Target, a SAM-dependent methyltransferase from Pseudonocardiales: MDTSLPREHFDDLWAAEADPWGLESSFYEDRKRSLVLAALPDAQYRRAAEPGCAGGALSVQLAPRCAELVCTDVSATAVGRARSRLAGFDHVRVEQTPAFPAGRFDLVVVSELAYYFGAADRDAFWTGVVDALEPGGTLLAVHWIRPAPEYPVDGNRVHDELADRPGLGRVAEHREADFRLDVYGRTPPAPRSVAQRVGLR

Starting design, a 78-residue minibinder: SRRRELIKAMRRAAEEAQRRGLDEEEFDRFMREAFREFLDDLRASGDGGGDSEEEDADLESFFKFLLPILNRRFILAQ

Co-folded model of the target and the binder:
Amino acid sequence: MDTSLPREHFDDLWAAEADPWGLESSFYEDRKRSLVLAALPDAQYRRAAEPGCAGGALSVQLAPRCAELVCTDVSATAVGRARSRLAGFDHVRVEQTPAFPAGRFDLVVVSELAYYFGAADRDAFWTGVVDALEPGGTLLAVHWIRPAPEYPVDGNRVHDELADRPGLGRVAEHREADFRLDVYGRTPPAPRSVAQRVGLR
Amino acid sequence: SRRRELIKAMRRAAEEAQRRGLDEEEFDRFMREAFREFLDDLRASGDGGGDSEEEDADLESFFKFLLPILNRRFILAQ
């Protein structure tokens, strides 16, 4: 499948029920979100972006780790939910848009999104992410990797393609049977390990 | 809407597959059979025409969008 999945699919899904399939409340999802937070190489970020934020389950956990957070989703229903969940944070913006948010970021978190994009849209998306990252900024990507022939690509392909992308140097790699989580630094400069960032070496 | 009806029908089918303890391959077959039944029921209520083929293709696209999500939730996350 060389084309991205239609945007209306996502809004129709979100419009049908709040979280009828329990994606936000399972131990698997709770654990994966915890691994995302633990894998972030800095304690605090200046300005973070989360495209495809859905109902904001990860966004609410990212918010204490950054001075500004910009969340986007194509679904008006998802955005409405995320806004409600994030109402207690005055430094968080949730925008209904297909576009990557404007400006520069020292953190971009891409969770369960890129396998919905066809090849051209996926390439444009990662180009936009790399261009929006400040030098030394962090990209964290996390995706389900079980085969999904109904989608443009599977998560393994997403992460393999990302590993070959210019402008990114790997900081951390975590692979399980069902998902991959990778952390990159925008190069130049060469990526710094967590121990380097905190002065242990 | 027809997509909303489809979501409800597929959720019920996924819950039944889970109750039966179906594995991933059995789940896939079960859900595709449930989707065919959903389409057959729609065709039975509307006497055919060119519009039904286009609607079926649209619903099939949406079903394919849902299938990996349902499999993940009801079979693999058990």

The site combines a helical stretch of the target carrying His9, Phe10, Asp12 and Leu13, a loop running from Glu17 through Trp21, and a patch around Trp144, Glu150 and Tyr151. The binder lays helix 3 across all of these, while helix 1 meets the target between His9 and Glu17 and helix 2 pairs charges with target Arg146 and Glu150. All structures and binding outcomes here are computational estimates, and none has been measured.

The first variant, R3H+F65N+R72Y, is predicted to weaken binding. In the starting design, binder Arg3 hydrogen-bonds to target His9 and forms a salt bridge with Asp12. Binder Phe65 nestles among target Leu5, His9, Phe10 and Leu13, and binder Arg72 pairs with target Glu29 and Glu112. The variant cannot be placed reliably on the target, so its contacts are unknown. Losing positive charge and aromatic packing could both matter, but no single edit can be blamed. The starting design remains the current lead.

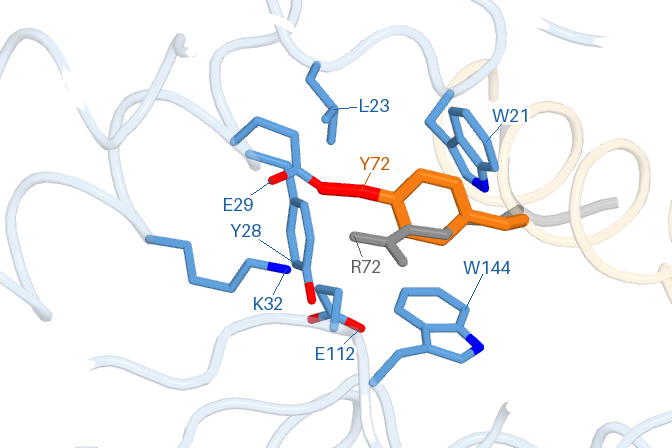
R72Y, with the old side chain in gray, the new one in orange and target residues, including Glu29, Glu112 and Trp144, in blue. Each close-up shows one of several predicted models, with close polar atoms joined by dashes; the text counts only contacts that most of the models share.

K64R leaves predicted binding about the same. Binder Lys64, on helix 3, rests against target Glu150, and arginine keeps that contact while adding a salt bridge. The new charge pair brings no evident benefit, and the edit is not kept.

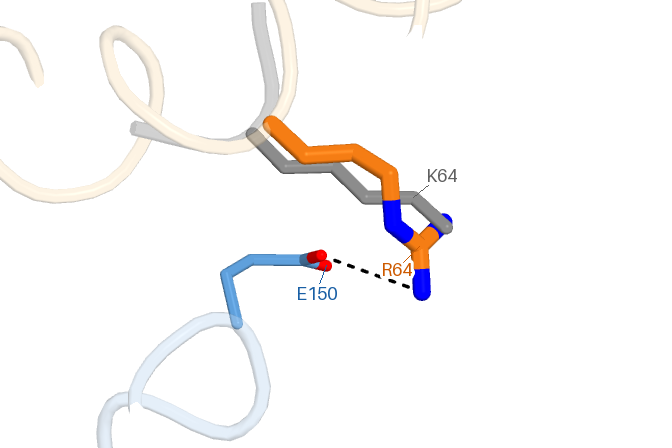
K64R beside target Glu150.

R4Q is predicted to strengthen binding greatly. On helix 1, binder Arg4 hydrogen-bonds to the backbone of target Ala15 and lies against Ala16, whereas glutamine bonds to the backbone of Asp12, about a helical turn earlier. Helix 3 changes partners too: binder Phe65 trades target Leu5 for Trp21, and binder Ile75 reaches target Trp144. The gain may therefore reflect how the whole binder sits as much as the new hydrogen bond. This variant becomes the current lead.

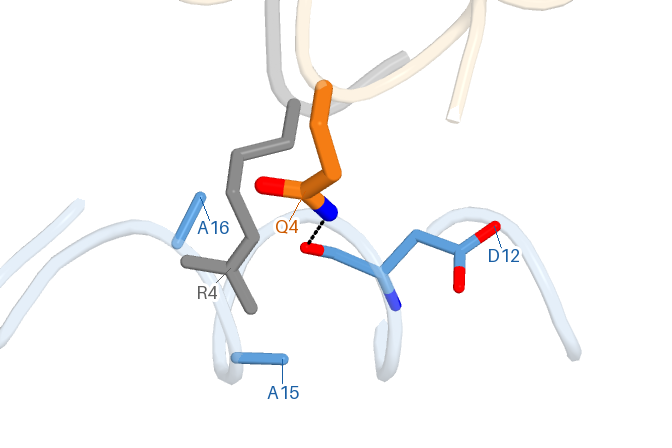
R4Q with target Asp12, Ala15 and Ala16.

R29A+F62L+F65Y is predicted to weaken binding sharply. Binder position 29, on helix 2, has no lasting contact with the target as either residue. Binder Leu62 stays on target His9 and adds a backbone hydrogen bond there, but gives up the packing that Phe62 has with Asp12. Binder Tyr65 loses target Trp21 and picks up Leu5 and Tyr116. A hydroxyl may be costly in this largely nonpolar pocket, although the combined edits leave the cause open. None is carried forward.

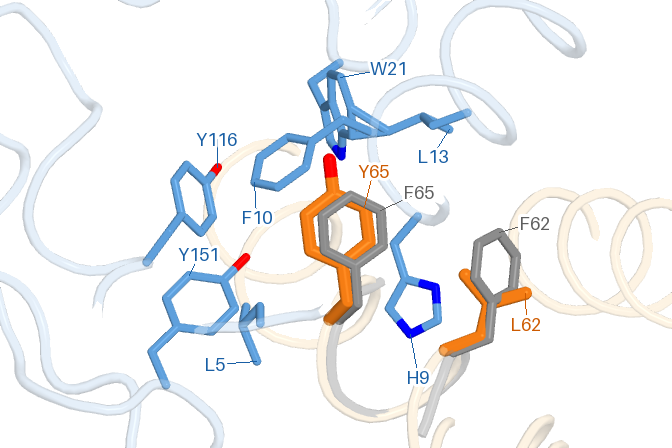
F62L+F65Y among target residues including His9, Phe10, Leu13, Trp21 and Tyr116.

K64R, now made on the lead that carries Gln4, is predicted to weaken binding greatly. Arginine again lies against target Glu150, this time without a salt bridge. Binder Phe65 slips back from target Trp21 to Leu5, and binder Ile75 leaves target Trp144, undoing the packing that arrived with R4Q. That reversal may explain why an edit that is harmless in one background is costly in another. The current lead stands.

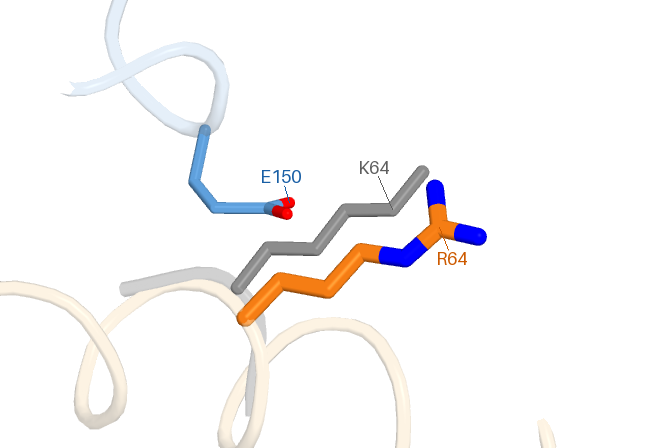
K64R and target Glu150.

With R73Q, binding is predicted to strengthen. Binder Arg73, on helix 3, forms a salt bridge with target Glu17, lies over Pro20 and Trp21, and hydrogen-bonds to the Pro20 backbone. Glutamine gives up the charge pair and the packing but bonds to the backbones of both Pro20 and Trp21, and binder Arg11 gains its own bond to the target Pro20 backbone. A compact amide, able to donate and accept hydrogen bonds, seems well matched to this loop. The current lead now carries R4Q+R73Q.

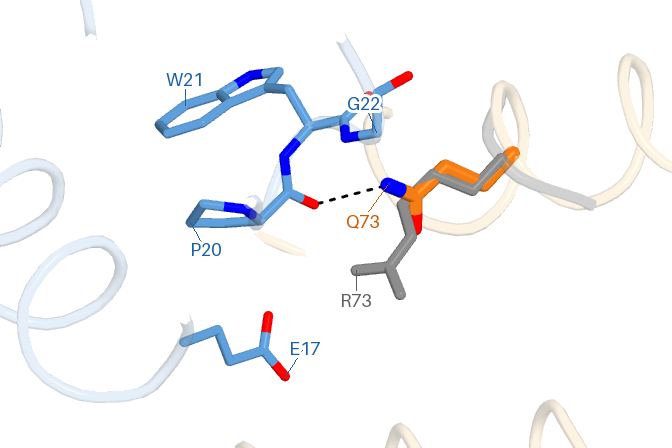
R73Q with target Glu17, Pro20, Trp21 and Gly22.

F62R is predicted to weaken binding substantially. Binder Phe62 sits against target His9 and Asp12, and arginine keeps the His9 contact while forming a salt bridge with Asp12. Helix 1 gains some contacts, but binder Arg3 loses its hydrogen bond to target His9, Ile7 leaves target Leu13, and Arg11 releases the target Pro20 backbone. The added charge pair apparently cannot repay the loss of the ring and the disturbance around it, and the edit is dropped.

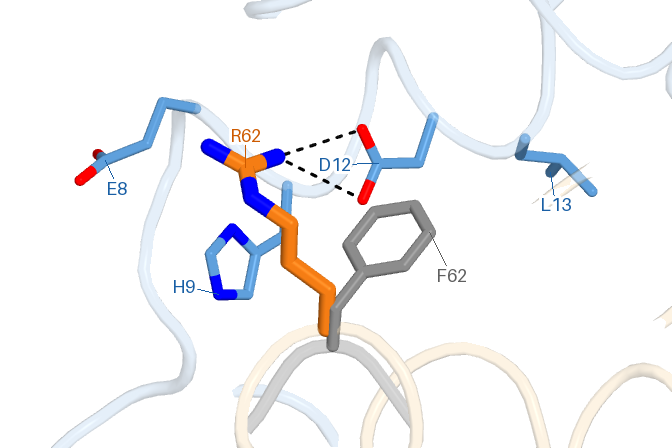
F62R with target Glu8, His9, Asp12 and Leu13.

I7W+R11D+R72Y is predicted to weaken binding severely. In the current lead, binder Ile7 fits against target Leu13, Ala16 and Glu17, while binder Arg11 and Arg72 pair with target Glu17 and Glu29, respectively. No dependable bound arrangement emerges for the variant. Tryptophan may be too bulky, aspartate would face a like charge, and tyrosine cannot form a salt bridge, but these effects cannot be separated. The lead is unchanged.

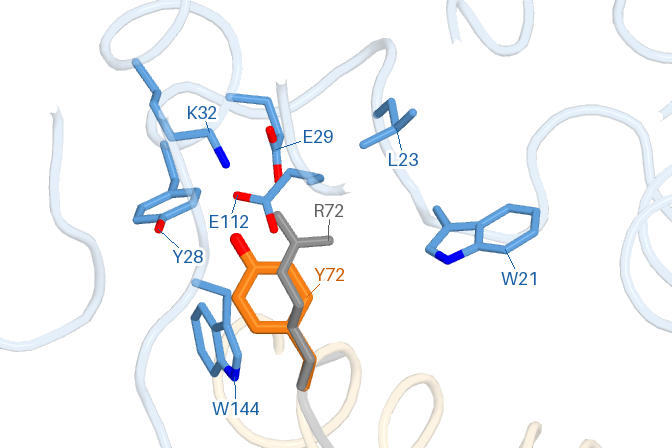
R72Y, with the variant laid onto the earlier design's pose, near target Tyr28, Glu29, Lys32, Glu112 and Trp144.

L67K makes little difference to predicted binding. Binder Leu67, on helix 3, only grazes target Glu150. Lysine lies more fully against it without forming a salt bridge, and binder Arg72 gains a hydrogen bond to the target Trp21 backbone. The position appears peripheral, and Leu67 stays.

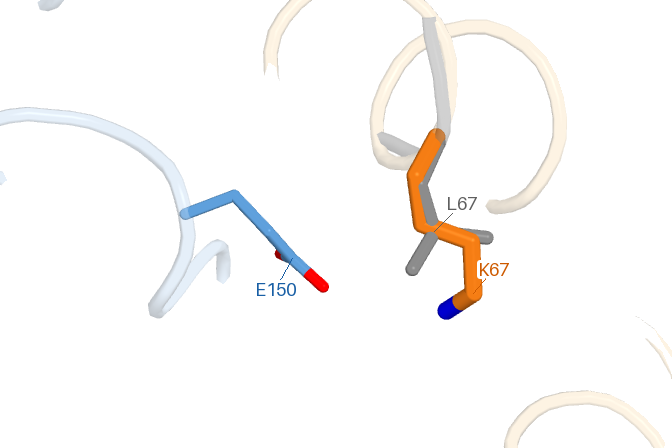
L67K next to target Glu150.

F62L alone is predicted to leave binding essentially unchanged and is not adopted. Leucine keeps the packing with target His9 and adds a backbone hydrogen bond to it. It loses target Asp12, which binder Ile7 now touches. This tolerance casts suspicion on F65Y in the earlier R29A+F62L+F65Y variant, although the background differs and R29A is not ruled out.

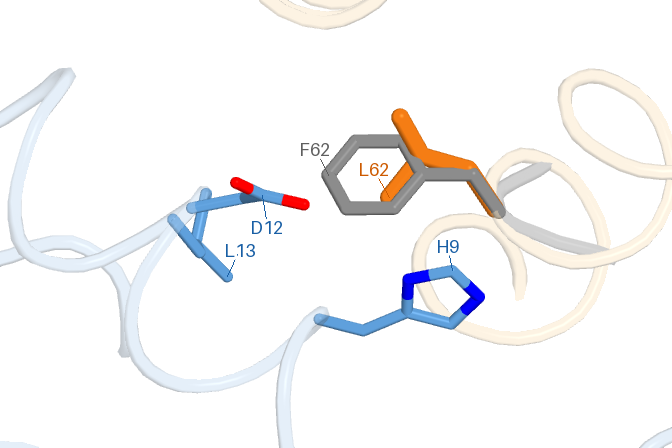
F62L with target His9, Asp12 and Leu13.

R3K+Q4R+K64N is predicted to strengthen binding. Binder Lys3 reproduces the contacts of Arg3 with target His9 and Asp12, and binder Asn64 rests on target Glu150 as lysine does. Binder Gln4 by now only brushes target Ala16, and restoring arginine recovers both the packing there and the bond to the Ala15 backbone. Binder Phe62 also gains a backbone hydrogen bond to target His9 and contact with Leu13. No edit can take sole credit, but the return of Arg4 suggests that the preference at this position depends on the rest of the binder. All three edits join Gln73 in the current lead.

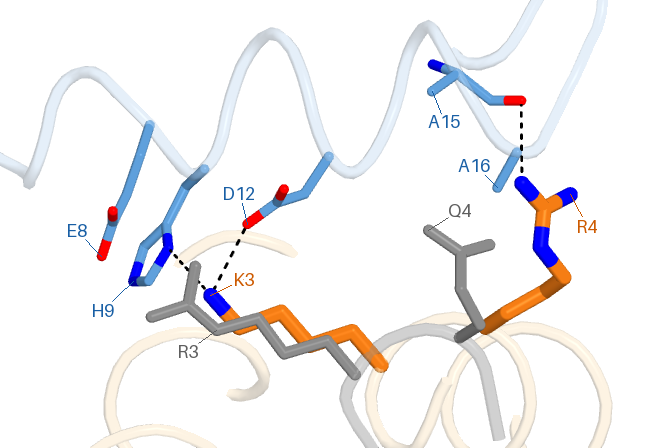
R3K+Q4R with target Glu8, His9, Asp12, Ala15 and Ala16.

For K3R+R29A+F62H, the prediction is weaker binding. Binder Arg3 keeps the salt bridge with target Asp12 but lacks the hydrogen bond to His9, and binder position 29 still has no stable partner. Binder His62 bonds to and lies against target His9, yet loses the packing of Phe62 with Asp12 and Leu13. Binder Arg4 also loses its bond to target Ala15. Since Arg3 is present in earlier leads, the more polar ring at 62 is a plausible but unproven cause. The variant is set aside.

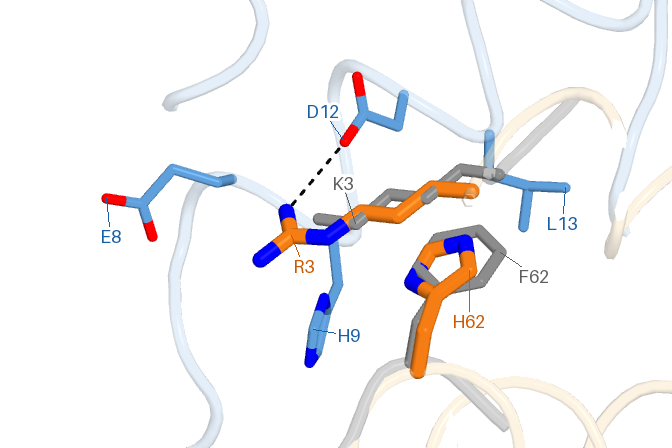
K3R+F62H with target Glu8, His9, Asp12 and Leu13.

Q73V is predicted to weaken binding greatly. The valine side chain cannot make the hydrogen bonds of binder Gln73 to the target Pro20 and Trp21 backbone, and it settles against Trp21 and Leu23 instead. Binder Leu66 and Leu70 also close in on target Trp21, while binder Arg4 and Arg11 lose their bonds to the target backbone and Phe62 leaves target Leu13. Extra nonpolar contact seems a poor exchange for satisfying the loop's polar groups, and Gln73 is retained.

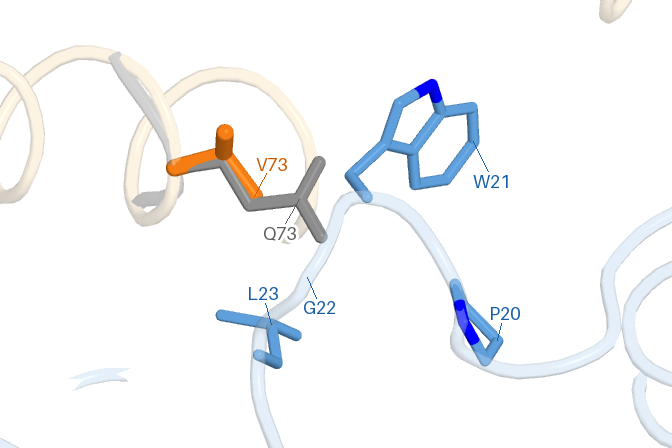
Q73V with target Pro20, Trp21, Gly22 and Leu23.

S61H+N64K+Q73M is predicted to weaken binding by a wide margin. Binder Ser61 hydrogen-bonds to target His9, which the bulkier histidine hardly contacts. Binder Lys64 lies on target Glu150 as asparagine does. Binder Met73 merely skims target Pro20, so the bonds from Gln73 to the loop disappear, as does the one from binder Arg11. This agrees with Q73V in pointing to the loop hydrogen bonds, though the other edits may contribute. The current lead holds.

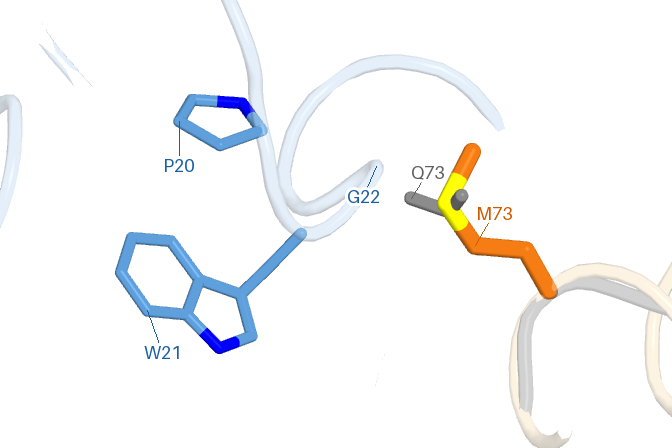
Q73M with target Pro20, Trp21 and Gly22.

With R11Y+R32K+P68H, binding is predicted to weaken severely. In the current lead, binder Arg11 engages target Glu17 and the Pro20 backbone, binder Arg32 pairs with target Glu150, and binder Pro68 tucks against target Ala148, Glu150 and Tyr151. The variant's placement is too uncertain to assign new contacts. Histidine may crowd the space that proline fills, and tyrosine removes a charge, whereas lysine preserves one. The individual costs are unresolved, and the edits are discarded.

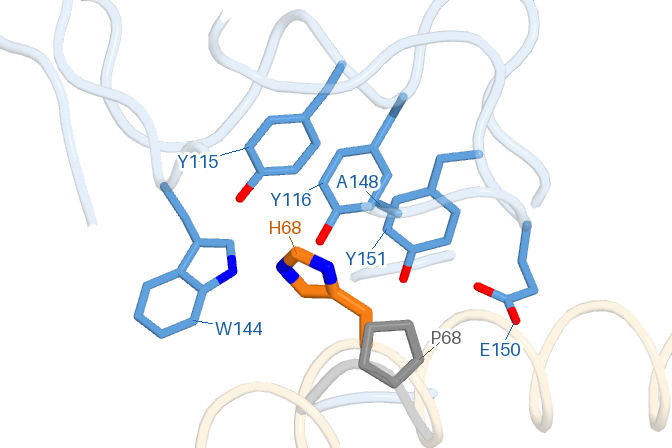
P68H among target residues including Trp144, Ala148, Glu150 and Tyr151.

I69V has no appreciable effect on predicted binding. Binder Ile69, on helix 3, leans on target Trp21, and valine does the same with one carbon fewer. Either branched side chain appears sufficient, and the lead keeps isoleucine.

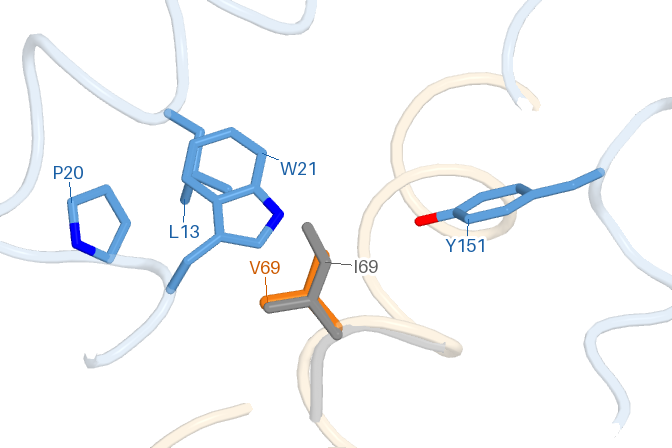
I69V with target Leu13, Pro20, Trp21 and Tyr151.

The best design overall differs from the start by R3K+K64N+R73Q, with position 4 back at arginine. It is predicted to bind far more strongly than the starting design, and its interface is modelled with confidence.

Final design: SRKRELIKAMRRAAEEAQRRGLDEEEFDRFMREAFREFLDDLRASGDGGGDSEEEDADLESFFNFLLPILNRQFILAQ

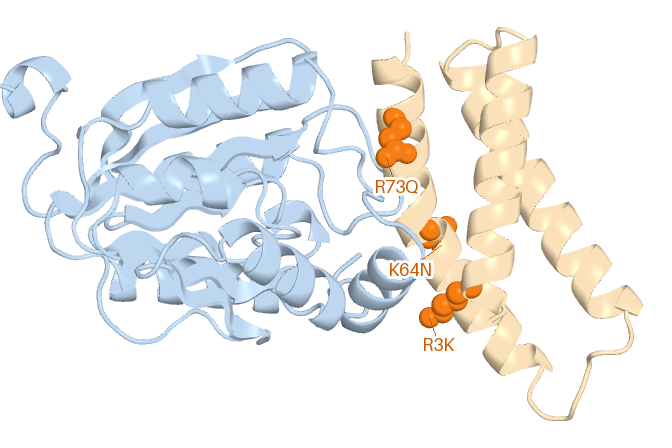
The final complex, with the target in pale blue, the binder in pale orange and the side chains that differ from the start as orange spheres.

The predictions favor a binder whose helix 3 supplies a nonpolar core. Binder Phe65 sits among target His9, Phe10, Leu13, Trp21 and Tyr116, and position 62 does best with a hydrophobic side chain, either phenylalanine or leucine. Binder Pro68 fits beside target Tyr151, isoleucine or valine at 69 covers target Trp21, and binder Ile75 and Leu76 cover target Trp144. The clearest polar preference is for glutamine at binder position 73, hydrogen-bonded to the backbone of the target loop at Pro20 and Trp21.

Around that core, the favored design places binder Lys3, Arg11, Arg32 and Arg72 opposite target Asp12, Glu17, Glu150 and Glu29, respectively, with a small hydrogen-bonding serine at 61. These positions change only in combined edits, so their individual worth is uncertain. Binder positions 4 and 64 appear sensitive to context and are worth rechecking whenever the lead changes. The predictions argue against arginine at 62, a nonpolar residue at 73 and, more tentatively, polar groups at 65, bulk at 68 or removal of the flanking positive charges. An added salt bridge or packing contact is not enough to improve predicted binding here, especially when it comes at the expense of the core packing or the hydrogen bonds to the loop.